The binder covers a mixed surface on a 5-methyltetrahydrofolate--homocysteine methyltransferase from an unclassified Clostridium. Helices, strands and loops all contribute, placing aromatic and aliphatic side chains beside charged ones. Every structure and binding outcome here is computed from models of the complex, not measured.

Target sequence: MNIYIDFQFKIKKDEVISKLSYYNKFLKPNECNLIFNSLLPVLYEYANPYGVFKSEKNSKISVTDKYDYTIFCAVTLGNSISKKIDELFDKKDIKSALVLDSMAVFYLFEVASQLFEKIYKKASKLNLGLTPRISPGNKNFPLKYQKYIIDILKNEGPLDIKAEESFMLNPIYSMAYLYGADSKLALNKLDHSCDNCKNKDSCNIKKGLI

The starting design is a 72-residue minibinder of three helices: MSEELLEIIKAMIKEIKKHIPHLTDHQLKKFLKAVEALAKFESDGGSSEEDLLYVLRELRLAAIYIRINIGP

The two are predicted to dock like this:
């Protein structure tokens, strides 16, 4: 099992602020920018990024059983950041709580993107292409499979993530997901499918690789 | 202030509504309870800011789930 803790502290201010635009009556962009800058040290101090992946040959799981390998993945920012955000809500500092929440979500995505880079490097050396990311809670991959992924990863080493009775993860800023890996797959470096996106000027490929 | 909290809650409900088909039964039940609590607050002339903060925290859990599992 491959364990990583040394992620680059990197988040895109513009992405965080753009997702907060729905609160413009309450949280003006100039105010949001100032709060963002003040909360960068807080995110750095309280987020404890952790990423893990494990390959399994001839996995039984149906969404990847047509590929030679399944790559089980999990990432988390740990509990300290979620506790800090809860404290901000409890103190009625709602603006800071909302900004820090958004920052944590985007940092989690960045951690997952950096983990993908490591997975891609190892798979490429073995001439294995990867499927797009396969997350529980979609179509034919129910949310109950979050527990399955976490249990597989816990068998091999320390992982302070658990699937709750609702199948949501604890800590809440966590993800569990898969890749299929196979020599018959192309060596394209895409973390998620664009379904042959024809609108390249607004394409999420740039957002997903950043 | 209660008016600011109310506006935030309404914005969060609007965002979550776009993704109702992706919610689990558990999350949908929690979302509907939060919407019901908001409706009672508005009809009863307002409960405390503590009640609105409770609604906000329940909605936040659904919003986080959506952003993490649907957002990329």
């Amino acid at each position: 099992m491959n364990i990583y803790i040394d992620f680059q502290f990197k988040i895109k201010k513009d992405e965080v602020i753009s997702k907060l635009s729905y609160y413009n009556k309450f949280l003006k962009p100039n105010e949001c920018n100032l709060i963002f800058n003040s909360l960068l040290p807080v995110l750095y101090e309280y987020a404890n990024p952790y990423g893990v992946f494990k390959s399994e040959k001839n996995s039984k799981i149906s969404v990847t059983d047509k590929y030679d390998y399944t790559i089980f993945c999990a990432v988390t920012l740990g509990n300290s950041i979620s506790k800090k955000i809860d404290e901000l809500f409890d103190k009625k500092d709602i603006k800071s709580a909302l900004v820090l929440d958004s920052m944590a979500v985007f940092y989690l995505f960045e951690v997952a993107s950096q983990l993908f880079e490591k997975i891609y490097k190892k798979a490429s050396k073995l001439n294995l292409g990867l499927t797009p990311r396969i997350s529980p809670g979609n179509k034919n991959f129910p949310l109950k499979y979050q527990k399955y992924i976490i249990d597989i990863l816990k068998n091999e080493g320390p992982l302070d993530i658990k699937a709750e009775e609702s199948f949501m993860l604890n800590p809440i800023y966590s993800m569990a997901y898969l890749y299929g890996a196979d020599s018959k797959l192309a060596l394209n470096k895409l973390d998620h499918s664009c379904d042959n996106c024809k609108n390249k000027d607004s394409c999420n490929i740039k957002k997903g690789l950043i | 202030m209660s008016e600011e909290l109310l506006e935030i809650i309404k914005a969060m409900i609007k965002e979550i509504k776009k993704h109702i088909p992706h919610l689990t039964d558990h999350q949908l039940k929690k979302f509907l309870k939060a919407v019901e609590a908001l409706a009672k607050f508005e009809s009863d002339g307002g409960s405390s800011e503590e009640d609105l903060l409770y609604v906000l925290r329940e909605l936040r859990l659904a919003a986080i789930y959506i952003r993490i599992n649907i957002g990329p």

Each variant is built on and compared with the template, the best design so far. Substitutions are always in the binder, and target residues are identified as such.

Is binding gained or reduced with L5I and R60S?

Prediction: Neither; it is about unchanged, and the starting design remains the template. In helix 1, I5 gives up the contact L5 makes with target I94. In helix 3, R60 forms salt bridges with target D86 and D101 and a hydrogen bond to Y173, whereas serine only grazes target F89. The binder's R57 picks up target D86, which may compensate.

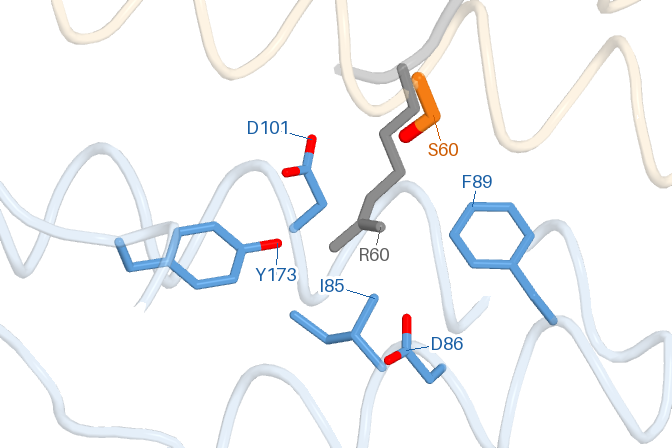
R60S near target D86, F89, D101 and Y173, with the old side chain in gray, the new in orange and target residues in blue. Dashes in these pictures mark polar contacts in a single prediction; the text goes by what most predictions agree on, which may be fewer bonds.

Might the T24D, R67I variant be expected to bind the target more poorly?

Prediction: No; it should bind far better, and it becomes the template. Loop residue T24 hardly reaches target L143, but aspartate rests against it and hydrogen-bonds to its backbone, plausibly anchoring the loop. In helix 3, I67 trades a salt bridge with target D101 and contact with V105 for nonpolar contact with I210. Either substitution could drive the gain.

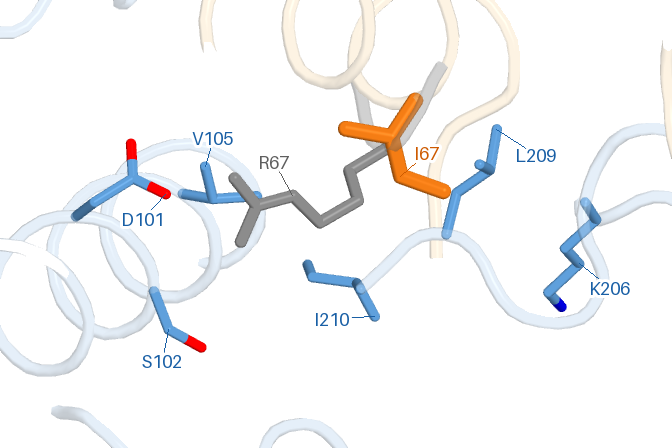
R67I with target D101, V105 and I210.

Does I67M with N69S improve binding, or is it a liability?

Prediction: It is a liability, so the template stays. M67 lies against target K19 and V105 instead of I210. Late in helix 3, serine appears too short to keep N69's hydrogen bonds to target Q146 and the P136 backbone. The binder shifts, and its D24 loses the backbone hydrogen bond.

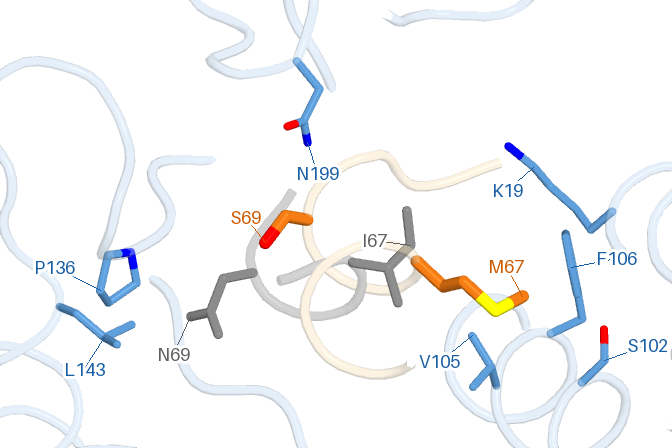
I67M and N69S with target K19, V105, P136 and L143.

Evaluate the effect of E42I and I64A on the affinity of the binder for the target.

Prediction: Affinity increases, making this the new template. Position 42, in helix 2, has no lasting target contact before or after. In helix 3, A64 keeps target I172 but releases Y173. Meanwhile the binder's E15 gains a salt bridge with target K19, and its K18 a hydrogen bond to target Y22. A smaller side chain may let the binder settle differently, though neither substitution is tested alone.

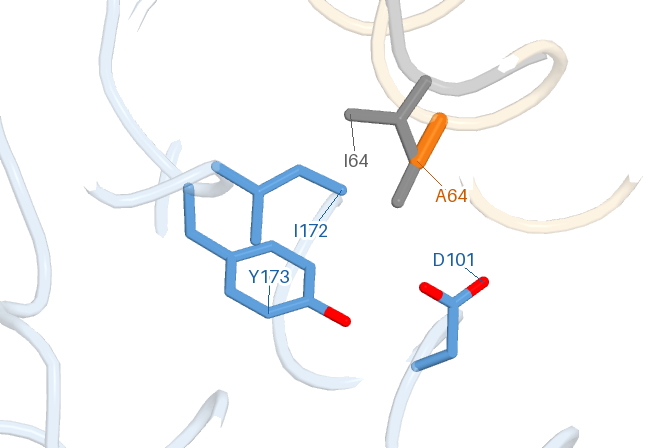
I64A with target D101, I172 and Y173.

Does A11F with R60L make this a weaker binder of the target?

Prediction: Yes, much weaker, and the template is kept. F11 in helix 1 meets target Y22 and Y23, as alanine does, but with far more bulk. L60 lies against target F89, L98 and D101 without arginine's polar bonds. The binder moves, and its E15 and K18 lose their partners. Crowding at 11 or a nonpolar group beside the target's aspartate could be responsible.

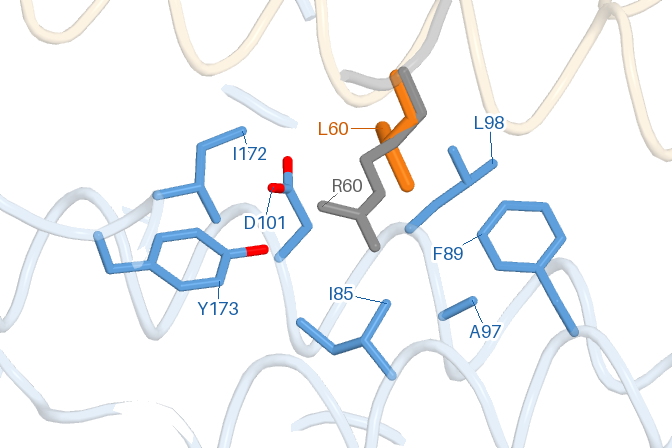
R60L with target F89, L98, D101 and Y173.

Choose one label for A11Q with N69Q: beneficial, detrimental, or neutral.

Prediction: Neutral, leaving the template in place. Q11 keeps target Y23 but loses Y22. The longer amide at 69 exchanges a hydrogen bond to the target's P136 backbone for one to Q146 and contact with L143, perhaps an even trade.

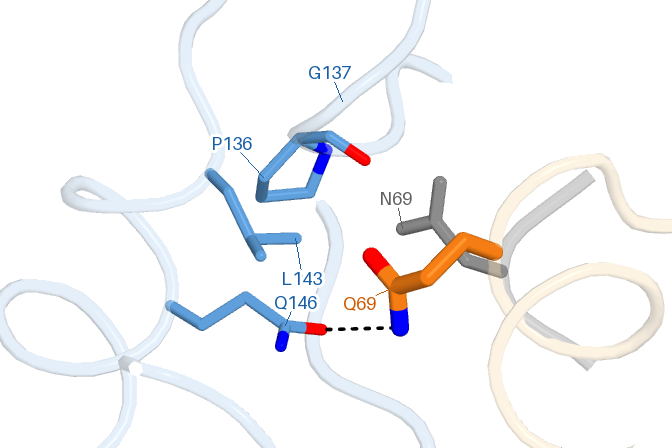
N69Q with target P136, L143 and Q146.

Is binding gained or reduced with H22L and R57W?

Prediction: Reduced, so neither is kept. Binder loop position 22 goes from brushing target G137 to touching N199. In helix 3, tryptophan retains target F89 but replaces salt bridges to D86 and D90 with a hydrogen bond to D86. The binder's D24 and N69 also lose their bonds to the target backbone, so the cost may be spread out.

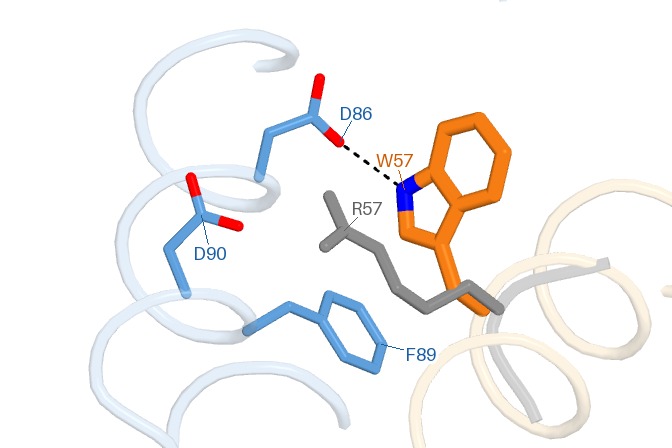
R57W with target D86, F89 and D90.

Might the L56I, R57Q variant be expected to bind the target more poorly?

Prediction: No; binding should be similar, and the template stands. These helix 3 neighbours both stay against target F89, although I56 loses target I94 and Q57 forms no salt bridges. The charge at 57 thus seems dispensable here, perhaps because exposed ion pairs compete with water.

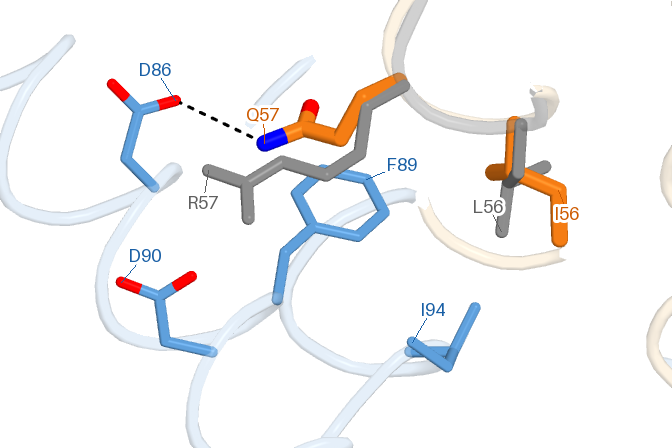
L56I and R57Q with target D86, F89, D90 and I94.

Does E4L with I68G improve binding, or is it a liability?

Prediction: It is a severe liability and is dropped. Position 4 in helix 1 touches target F26 either way. I68 in helix 3 nestles among target V105, L108, Y173 and M175, while glycine offers only a backbone hydrogen bond to target S135, and the binder repositions. Emptying this hydrophobic site is the likelier cause, and glycine also tends to loosen helices.

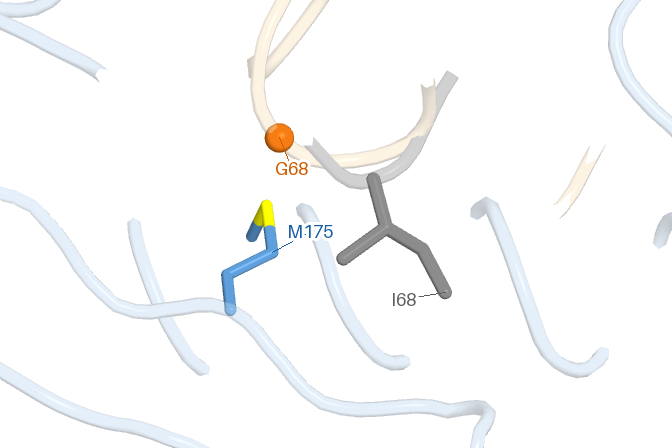
I68G near target M175, with the old binder laid onto the new pose.

Evaluate the effect of M12I and Y65F on the affinity of the binder for the target.

Prediction: Affinity increases, and this variant takes over as template. Position 12 in helix 1 keeps its contact with target Y23. In helix 3, Y65 rests on target M168, whereas F65 also reaches L143 and F167. Removing the hydroxyl plausibly suits this nonpolar patch, though M12I may contribute.

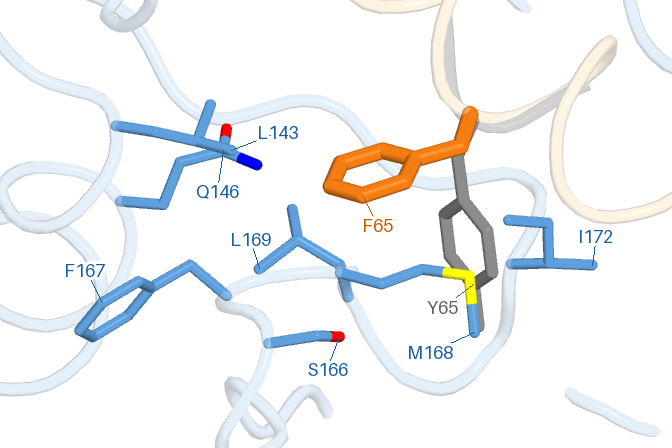
Y65F with target L143, F167 and M168.

Does L23M with R60A make this a weaker binder of the target?

Prediction: Yes, weaker, so the template holds. Binder loop position 23 makes no consistent target contact in either form. Alanine at 60 loses the bonds to target D86, D101 and Y173 and scarcely meets F89. That probably matters, but serine is tolerated in the starting design, so the template or L23M may also play a part.

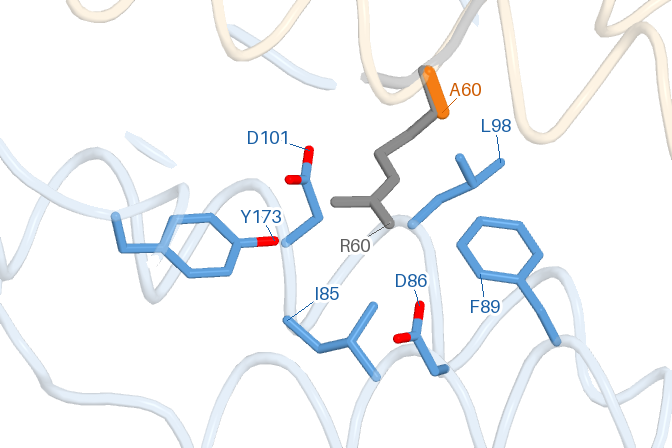
R60A with target D86, F89, D101 and Y173.

Choose one label for N69Q with I70T: beneficial, detrimental, or neutral.

Prediction: Detrimental, and both are discarded. Q69 keeps the bond to the target's P136 backbone and adds Q146 and L143, while neighbouring position 70 has no stable target contact before or after. The local contacts do not explain the decline. Farther away, the binder's D24 loses its backbone hydrogen bond and its H26 leaves target F167.

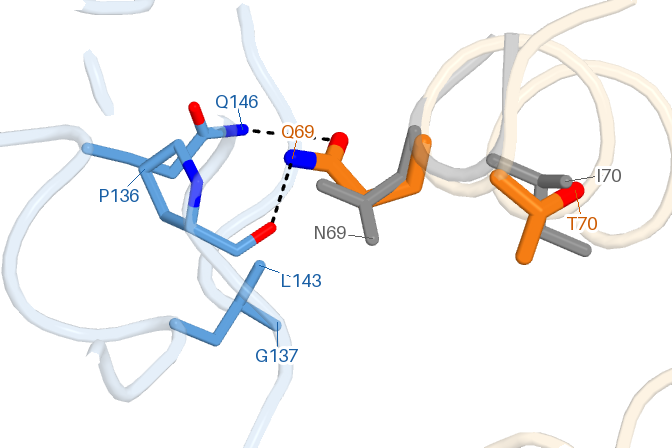
N69Q and I70T with target P136, L143 and Q146.

Is binding gained or reduced with D24H and F65V?

Prediction: Reduced; the template is unchanged. H24 still touches target L143 but makes no hydrogen bond to its backbone. V65 contacts target M168 and I172, apparently too small to reach L143 and F167. Both substitutions loosen the hold around target L143, so either could account for the loss.

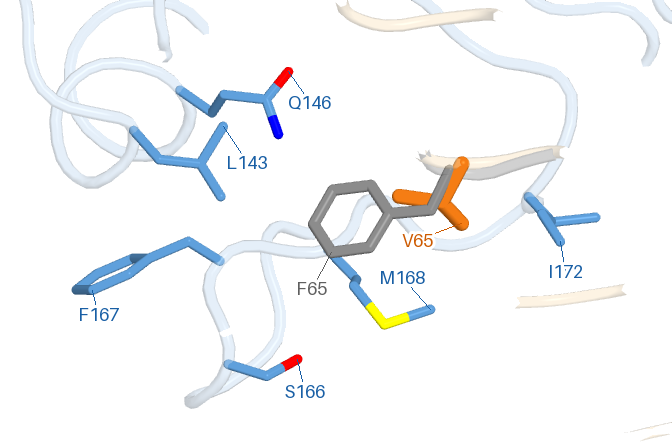
F65V with target L143, F167, M168 and I172.

Might the I8A, R60K variant be expected to bind the target more poorly?

Prediction: No; it should bind about as well, and the template is retained. In helix 1, A8 keeps target F26 but loses Y23 and L98. Lysine at 60 misses target D86 yet preserves the D101 salt bridge, the Y173 hydrogen bond and the F89 contact, so another long, positive side chain seems adequate.

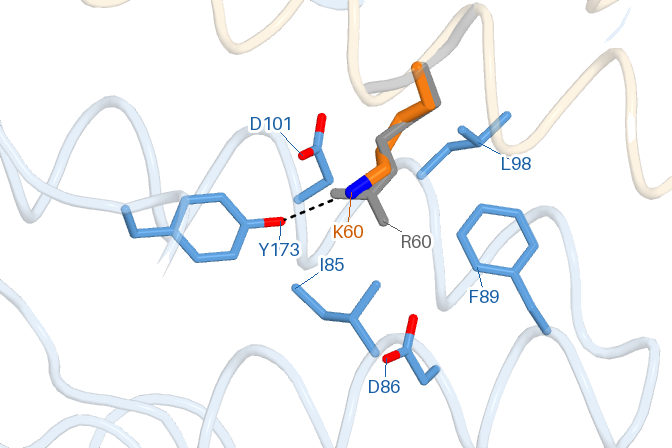
R60K with target D86, F89, D101 and Y173.

Does R57H with P72K improve binding, or is it a liability?

Prediction: It is a liability and is not carried forward. H57 keeps target F89 without the salt bridges. At the binder's C-terminus, lysine abandons proline's contact with target F109. Since glutamine at 57 sheds the same bridges at little apparent cost, the lost proline contact or a poorly fitting histidine ring is more suspect.

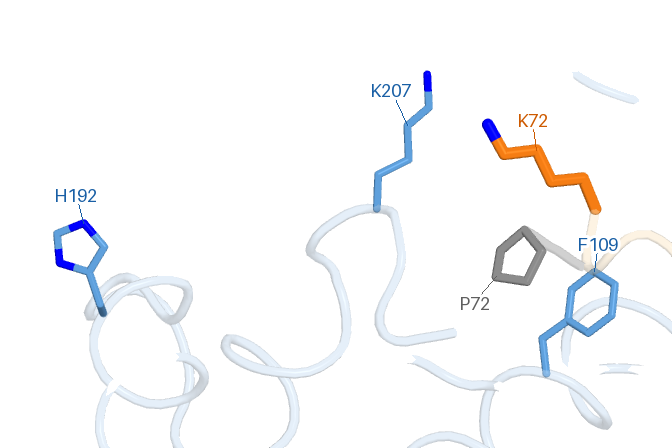
P72K with target F109, H192 and K207.

Evaluate the effect of R60K and L61K on the affinity of the binder for the target.

Prediction: Affinity decreases, and the template stays. K60 keeps target D101 but loses D86 and Y173. Next to it, L61 only skims target M168 and I172, while K61 touches I172 and pairs with D86. The binder shifts, and its D25 displaces D24 at target L143. R60K is tolerated alongside I8A, which suggests that L61K or the adjacent lysines together are the problem.

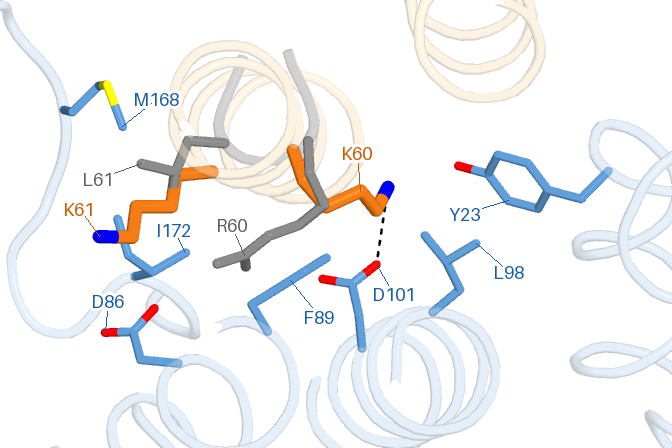
R60K and L61K with target D86, D101, M168 and I172.

The best design overall carries M12I, T24D, E42I, I64A, Y65F and R67I. It has a confidently modelled interface and is predicted to bind far better than the starting design: MSEELLEIIKAIIKEIKKHIPHLDDHQLKKFLKAVEALAKFISDGGSSEEDLLYVLRELRLAAAFIIINIGP

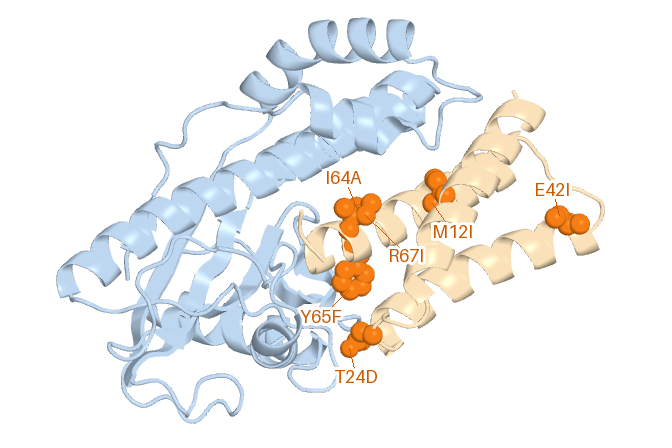
The final complex, with the target in pale blue, the binder in pale orange and side chains that differ from the start as orange spheres.

Because substitutions come in pairs, individual preferences remain inferences. The predictions favor a nonpolar end to helix 3: isoleucine at 68 among target V105, L108, Y173 and M175, phenylalanine at 65 over target L143, F167 and M168, isoleucine at 67, a small residue at 64, and proline at 72 against target F109. They also favor aspartate at 24 bonding to the target's L143 backbone, and asparagine at 69 bonding to that of P136.

At 60, a long positive side chain facing target D101 is the safest choice, whereas the charge at 57 appears optional. Helix 1 covers target Y22, Y23 and F26, with some latitude at 8 and 11. The predictions disfavor variants with glycine at 68, valine at 65 with histidine at 24, phenylalanine at 11 with leucine at 60, or lysines at both 60 and 61.